Nanobody variants against the OCT domain of Obg

The target was the OCT domain of the GTPase Obg from Ureaplasma parvum serovar 3. Its site combined a helical surface, a neighbouring strand and adjoining loops.

Target sequence: KSKELDKTIEIIKVDDHIFEVFGEYLKYWAHRIPLKTQDNLIRFNQKLQSINFNQQLLQAGAVAGDSIKIYDITLEFEE

Starting nanobody: EVQLVESGGGVVQPGGSLRLSCAASGFTLDFYAVFWYRQAAGIERELIASIMFFGFIYYVDSVKGRFTISRDNSENTMYLQMNSLRAEDTGLYYCAAKELDGEDVFGGLTYWGQGTLVTVSS

Co-folded model of the target and the binder:
């Protein structure tokens, strides 16, 4: 594919234990993968893995139990 | 024999707490995605919490902050701690585990428990 989404993300700590995440790649998939099924939860998790998301959160200071807001999706970080 | 067996359901007052357990036998939970579902009467089964592969937990908005999913691999058991229970939490609660099948996680089997009943009433 000659046109791929930019995978760069920005992680901003917006409150104690709350991080917001922005980026073209995750925005695209957050709007297209409704988290209502096992398969879609797994699909979205795979998109996070493809950008080494856990390591980027750790580098931003996230710890287990923190809320991670990705547009309309909220996840809890487990490490 | 492969089984998931839920326990811990019961009758509780609004504002109360219950802890559901789901013991796995015949397989180990280590590399499974784990889920809790609930089903109110006349409604389709609803996913409410998940521990996904690789370190994230998801909750639906209606239970976030009140319910906690966890797993203890040494006991081969997953849990759902339910606090601040409300009448609308009444239903049959199921655990599920989705098998990781090599590189094709979507091709794996889902194992289901039989359900445990939670009734929140005065």
């Amino acid at each position: 594919k000659s046109k791929e989404l930019d995978k760069t993300i920005e992680i901003i700590k917006v409150d104690d234990h709350i991080f917001e995440v922005f980026g073209e790649y995750l925005k695209y998939w957050a709007h297209r993968i409704p988290l209502k099924t096992q398969d879609n939860l797994i699909r979205f998790n795979q998109k996070l893995q493809s950008i080494n998301f856990n390591q980027q959160l750790l580098q931003a200071g996230a710890v287990a139990g923190d809320s991670i807001k990705i547009y309309d999706i909220t996840l809890e970080f487990e490490e | 024999e492969v089984q998931l067996v839920e326990s811990g359901g019961g009758v509780v007052q609004p504002g109360g707490s219950l802890r559901l357990s789901c013991a796995a036998s015949g397989f180990t939970l280590d590399f499974y995605a784990v889920f809790w579902y609930r089903q109110a009467a006349g409604i389709e089964r609803e996913l409410i919490a998940s521990i996904m592969f690789f370190g994230f937990i998801y909750y639906v908005d209606s239970v976030k902050g009140r319910f906690t999913i966890s797993r203890d691999n040494s006991e081969n058991t997953m849990y759902l701690q339910m606090n601040s229970l409300r009448a609308e939490d009444t239903g049959l609660y199921y655990c599920a585990a989705k098998e990781l099948d090599g590189e094709d996680v979507f091709g794996g089997l889902t194992y289901w428990g039989q359900g445990t009943l939670v009734t929140v009433s005065s």

All structures and binding changes here came from a computational model that judged predicted interfaces, and none was measured. Numbering ran sequentially along each chain, without an antibody scheme.

At the start, the binder's CDR2 paired its backbone with target E76 and E78 and laid aromatic side chains between the strand and the helical surface. CDR1, CDR3 and nearby framework residues met the helix around target Q38, L41 and I42. Each design was made from, and compared with, the best so far, called the incumbent. Swaps always refer to the binder.

Design 1 combined F35E, F54N, G55S and Y58I. Binder F35 had rested on target Q38 and L41, F54 had met target Q49 and N54, G55 had paired with the backbone of target E78, and Y58 had covered target L35, L41 and L75. Together, the swaps sharply lowered predicted affinity. No reliable pose emerged. Removing aromatic cover from target L41 was a plausible cause, though no swap was isolated.

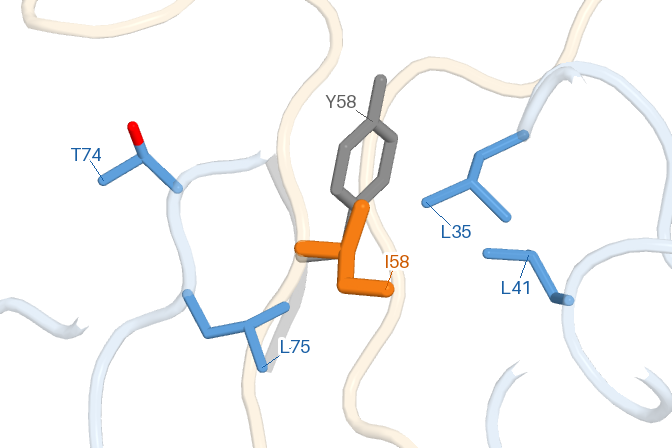
Y58I beside target L35, L41 and L75, with the old side chain gray, the new one orange and target residues blue. Each close-up shows one of several predicted models, with close polar atoms joined by dashes; the text follows the consensus of the predictions, so the two can differ.

Design 2 carried F35I, F56W, Y58A and A96L. Binder F35 and Y58 had shared target L41, F56 had nestled among target L48, F53, N54, L57, L75 and F77, and A96 had grazed target Q38. The variant was predicted to lose much of its affinity. It could not be placed with confidence, perhaps because shrinking some side chains while enlarging others spoiled the fit.

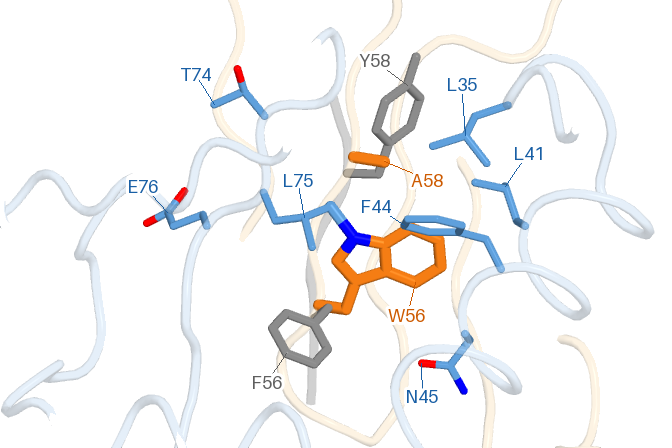
F56W and Y58A near target L35, L41, N45 and L75.

Design 3 introduced S50W, F54N, G55A and Y59H. Binder S50 and Y59 had only brushed target L41 and E76, respectively, while F54 and G55 had made backbone hydrogen bonds to target N54 and E78. Modelled binding, given these swaps, dropped. The pose was uncertain, leaving no contacts to explain the loss.

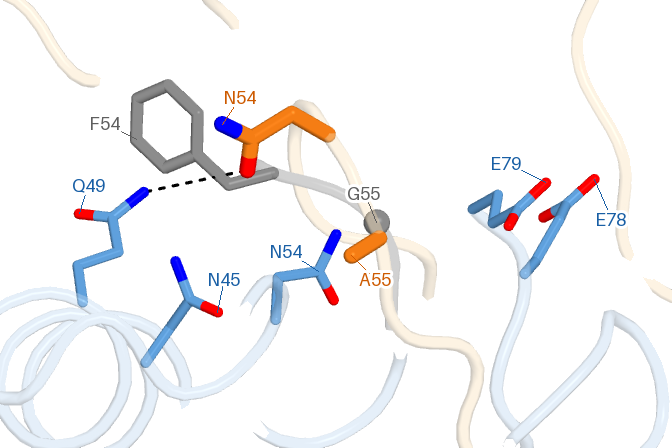
G55A and F54N near target Q49, N54 and E78.

Design 4 paired G55S with I57A. Binder G55 and I57 had bonded to the backbones of target E78 and E76, and the isoleucine had leaned on both glutamates. In this variant, predicted recognition of the target improved, and it became the incumbent. The backbone pairing survived, and S55 added a hydrogen bond to target N54. Binder A33 reached target I42 and binder Y59 settled against target E76, although binder F53 lost its bond to target N45. Either the added hydroxyl or less hydrophobic bulk beside the glutamates could have helped.

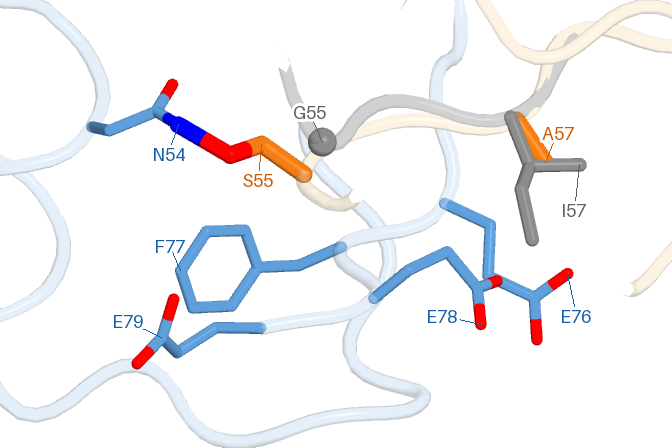
G55S and I57A beside target N54, E76 and E78.

Design 5 made the single swap S50L, at a CDR2 serine that had scarcely reached target L41. The substitution greatly reduced computed affinity. No dependable complex was found. Leucine might seem a natural partner for another leucine, but the position probably lacked room for it.

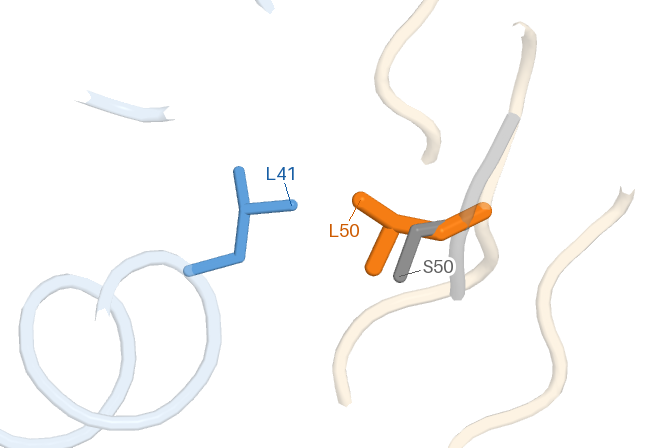
S50L next to target L41.

Design 6 combined F35Y, Y58F, K98V and F106S. Binder F35 and Y58 had both touched target L41, with Y58 also hydrogen bonding to the backbone of target L35. In CDR3, K98 had formed a salt bridge with target D39, and F106 had lain against target D39 and R43. The prediction marked this as probably a far worse binder. Its placement was unresolved, but losing the lysine's charge and the hydroxyl at 58 may have contributed.

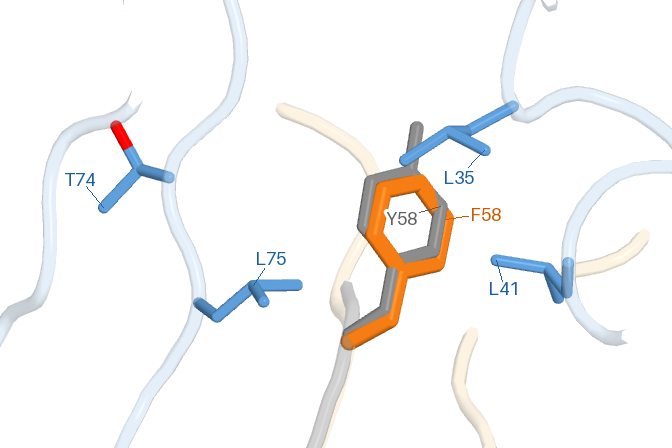
Y58F beside target L35, L41 and L75.

Design 7 carried F35Y, V105S, F106L and T110L. Binder F35 had contacted target Q38 and L41, V105 target I42, and F106 target D39 and R43, while T110 had hydrogen bonded to target Q38. The effect on predicted affinity was a steep fall. No convincing pose remained. The surroundings of target Q38 may have suffered, since leucine cannot replace threonine's side-chain hydrogen bond.

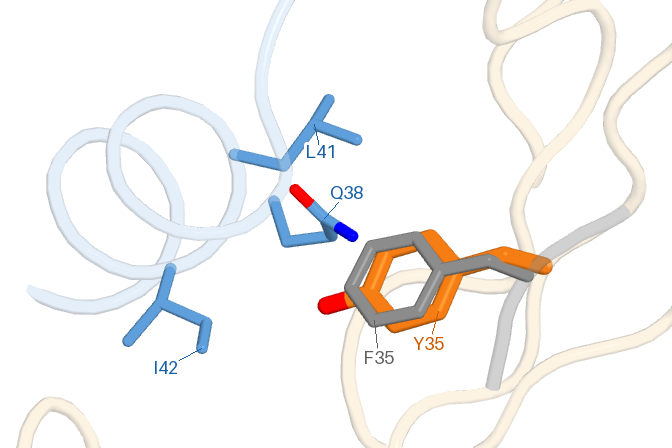
F35Y beside target Q38, L41 and I42.

Design 8 introduced F35H, F56V, A57R and K98Q. Binder F35 had covered target L41, F56 had occupied the hydrophobic patch around target L48 and L75, A57 had paired with target E76, and K98 had bridged to target D39. The variant was expected to lose affinity heavily. The model gave no trustworthy arrangement; reduced hydrophobic cover and the missing lysine charge were both possible reasons.

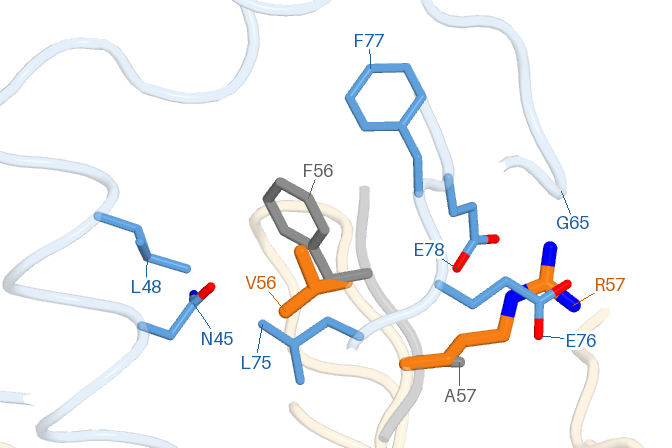
F56V and A57R near target L48, L75, E76 and E78.

Design 9 combined F53S, F54R, A57N and V105L. In the incumbent, binder F53 and F54 had only skimmed target Q49 and E79, A57 had met target E76 and E78, and V105 had rested on target I42. With these swaps, modelled binding rose markedly, and all four were carried forward. R54 made backbone hydrogen bonds to target N54 and E78 and lay against target E79, while N57 added a hydrogen bond to target E76. S53 hardly touched the target, and L105 had no lasting contact. Binder F56 shifted toward target L41 and N45, away from target F53, N54 and L57. Replacing underused aromatics with polar residues, one positive beside an acidic loop, plausibly helped, but the credit could not be divided.

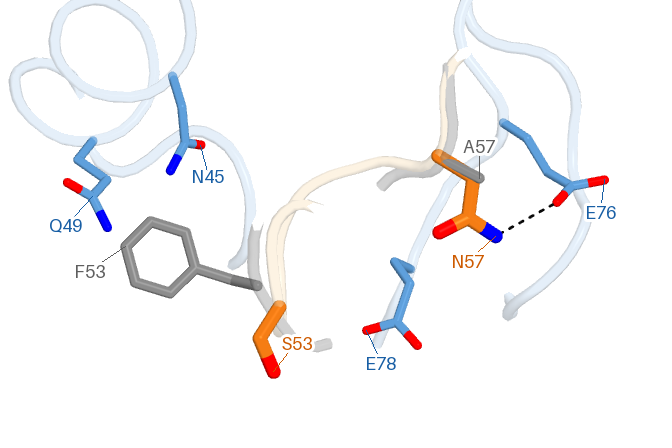
A57N and F53S near target Q49, E76 and E78.

Design 10 paired F56L with F106N. Binder F56 had pressed against target L41, N45, L48 and L75, whereas F106 by then had no stable partner. Predicted recognition was poorer than in the incumbent. L56 touched target F53, L75 and F77 instead, N106 grazed target D39, and binder R54 lost its bond to target N54. The leucine probably filled the space between helix and strand less well than the ring had.

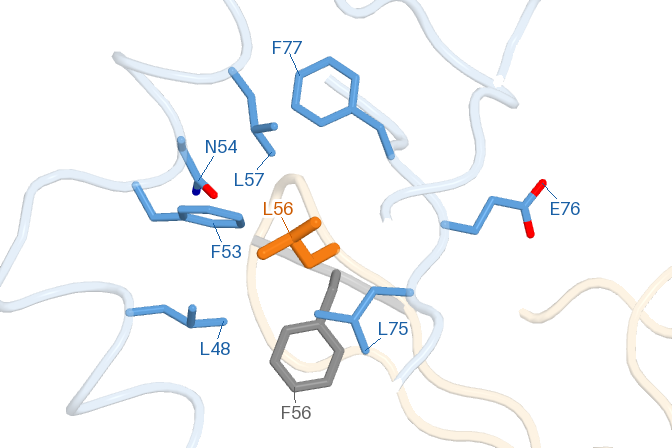
F56L among target L48, F53, L75 and F77.

Design 11 carried M52L, R54G, N57K and F106S. Binder M52 had spanned target L41, I42 and N45, R54 had engaged target N54, E78 and E79, N57 had bonded to target E76, and F106 had lacked a steady contact. The substitutions strongly reduced computed affinity. K57 gained a salt bridge to target E76, but L52 let go of target I42, and G54 lost the arginine's hydrogen bonds. Those losses, perhaps with a floppier loop, seemed to outweigh any benefit from the charge pair.

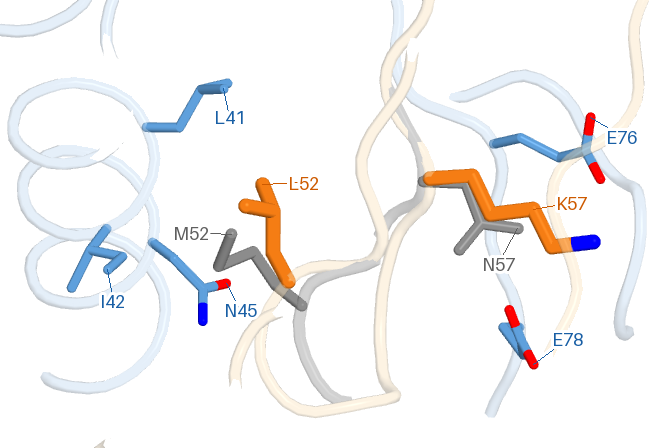
N57K and M52L with target L41, I42, N45, E76 and E78.

Design 12 introduced F35Y, N57K, K98V and F106S. Binder F35 had touched target Q38 and L41, N57 target E76 and E78, and K98 target D39 and I42, with F106 largely free. It was assessed as probably a much weaker binder in the model. Y35 kept the phenylalanine's partners and K57 bridged to both target glutamates, but V98 lost the salt bridge, and binder A33 and M52 came away from target I42. New charge pairs along the strand apparently could not make up for a looser hold on the helix.

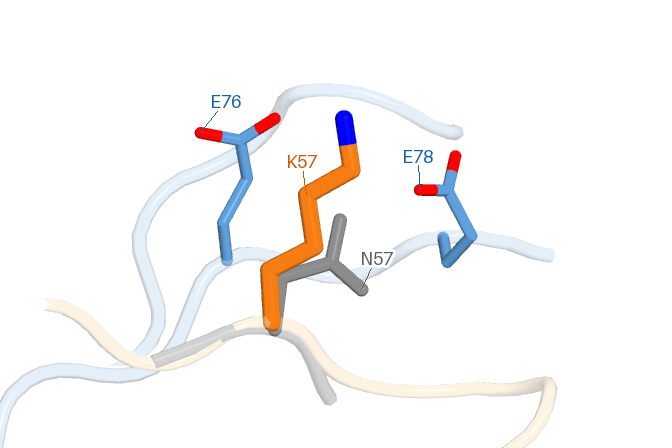
N57K beside target E76 and E78.

Design 13 made the swap S53N, where the binder's serine had just brushed target E78. This left predicted affinity about unchanged, and the incumbent stayed. The asparagine touched the same glutamate just as lightly, suggesting a peripheral position that accepted either small polar residue.

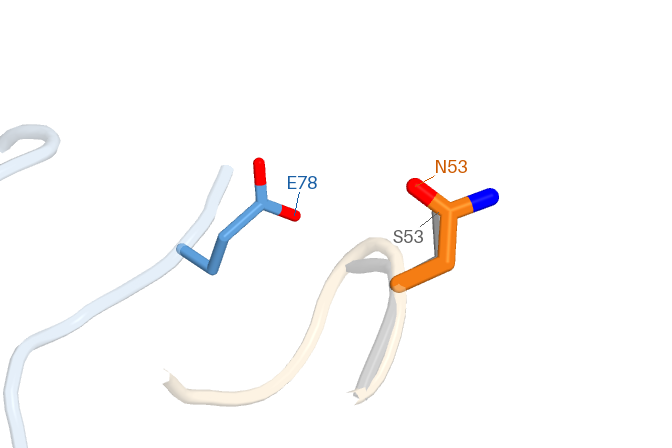
S53N near target E78.

Design 14 paired F56M with F106E. Binder F56 had sat against target L41, N45, L48 and L75, and F106 had held no persistent contact. The variant was predicted to lose a great deal of affinity. M56 lay on target F53, L75 and F77, as leucine had, and E106 found no partner. Binder M52 left target I42, and R54 lost its bond to target N54. Losing the ring was a likely cost, though a glutamate in the vicinity of target D39 may also have hurt.

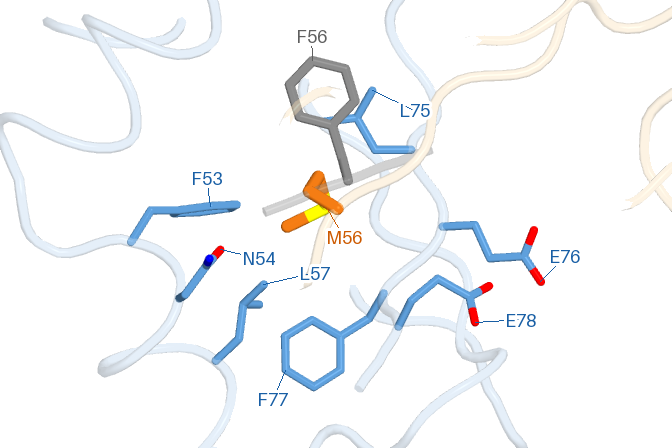
F56M among target F53, L75 and F77.

Design 15 made the swap N57A. Besides its backbone pairing, binder N57 had hydrogen bonded to target E76 and leaned on target E76 and E78. Computed binding, given the alanine, rose, and this became the incumbent. A57 kept only the backbone pairing, and binder R54 lost its bond to target E78, so the contacts did not explain the gain. The result did suggest that design 9 had improved through its other swaps.

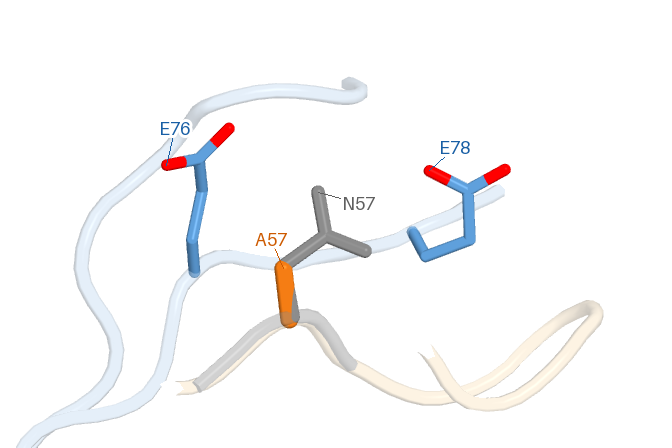
N57A beside target E76 and E78.

Design 16 introduced S55R. Binder S55 had hydrogen bonded to target N45 and paired with the backbone of target E78. In this variant, modelled recognition was far poorer than in the incumbent. R55 kept the pairing and reached target N54 and E79, but the bond to target N45 disappeared, and binder I51, M52 and R54 all lost contacts. The long side chain probably displaced the loop, despite a charge suited to its acidic neighbours.

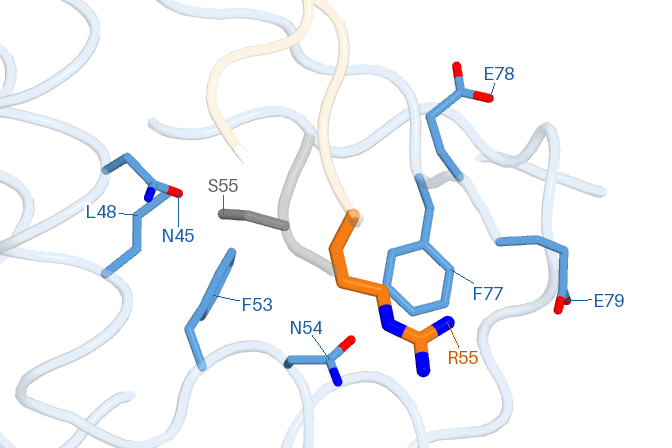
S55R near target N45, N54, E78 and E79.

Design 17 carried F56H alone, replacing the ring that had lain against target L41, N45, L48 and L75. The substitution severely reduced expected affinity. No pose was credible. Histidine is also flat, but smaller and more polar, and it probably suited this leucine-rich surface poorly.

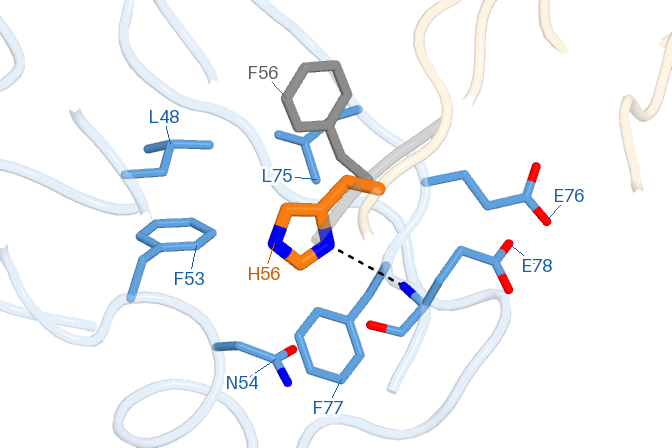
F56H among target L48, F53, L75 and F77.

Design 18 combined R54Y, F56E, Y59H and D101S. Binder R54 had met target N54 and E79, F56 had covered the target's leucines, Y59 had hydrogen bonded to target E76, and D101 had grazed target Q49. The computed verdict was that it was probably a far worse binder. Its position could not be established. A carboxylate in the hydrophobic patch was a likely cause, though not an isolated one.

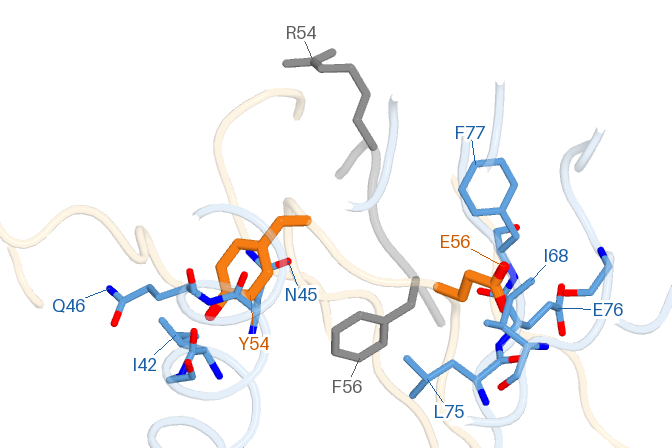
F56E and R54Y, laid onto the earlier design's pose, with target N45, L75, E76 and F77.

Design 19 paired E99D with D101K in CDR3, where the old residues had only skimmed target I42 and Q49, respectively. The swaps kept predicted affinity roughly level and were not carried forward. Neither new residue held a steady contact, which probably explained why even a charge reversal mattered so little.

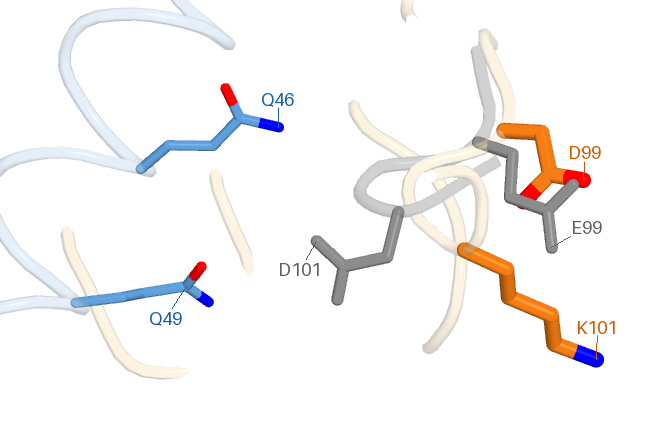
E99D and D101K near target Q46 and Q49.

The best overall was design 15, predicted to bind far better than the start and differing from it by F53S, F54R, G55S, I57A and V105L.

Final sequence: EVQLVESGGGVVQPGGSLRLSCAASGFTLDFYAVFWYRQAAGIERELIASIMSRSFAYYVDSVKGRFTISRDNSENTMYLQMNSLRAEDTGLYYCAAKELDGEDLFGGLTYWGQGTLVTVSS

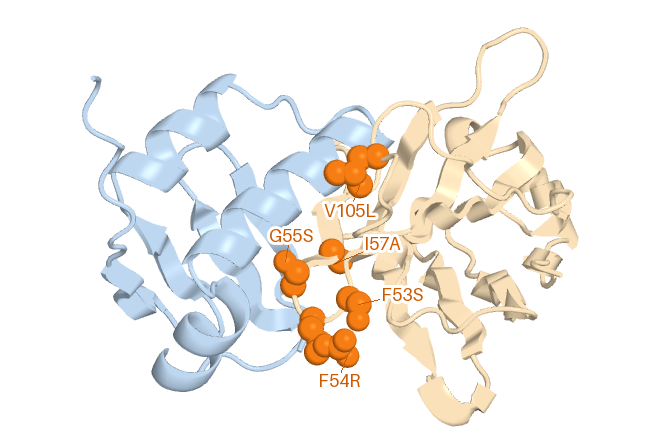
The whole final complex, with the target pale blue, the binder pale orange and side chains that differ from the start as orange spheres.

For this target, the predictions favored a binder that held strand and helix together. In CDR2, that meant backbone pairing with target E76 and E78 through small residues, serine at 55 and alanine at 57, flanking a phenylalanine at 56 against target L41, L48 and L75. Arginine at binder 54 and a small polar residue at 53 suited the acidic loop, although their advantage appeared only in a combined swap. On the helical side, the favored design kept hydrophobic binder F35, M52 and Y58 around target L41, hydrogen bonds from binder Y37 and T110 to target Q38, and positive binder K98 opposite target D39; none of these was varied alone.

The predictions most clearly disfavored leucine at binder 50, arginine at 55 and histidine at 56, pointing against bulk at the first two and polarity at the third. Every design that replaced binder F56 fared worse, and added salt bridges at 57 did not rescue designs that gave up contacts on the helix.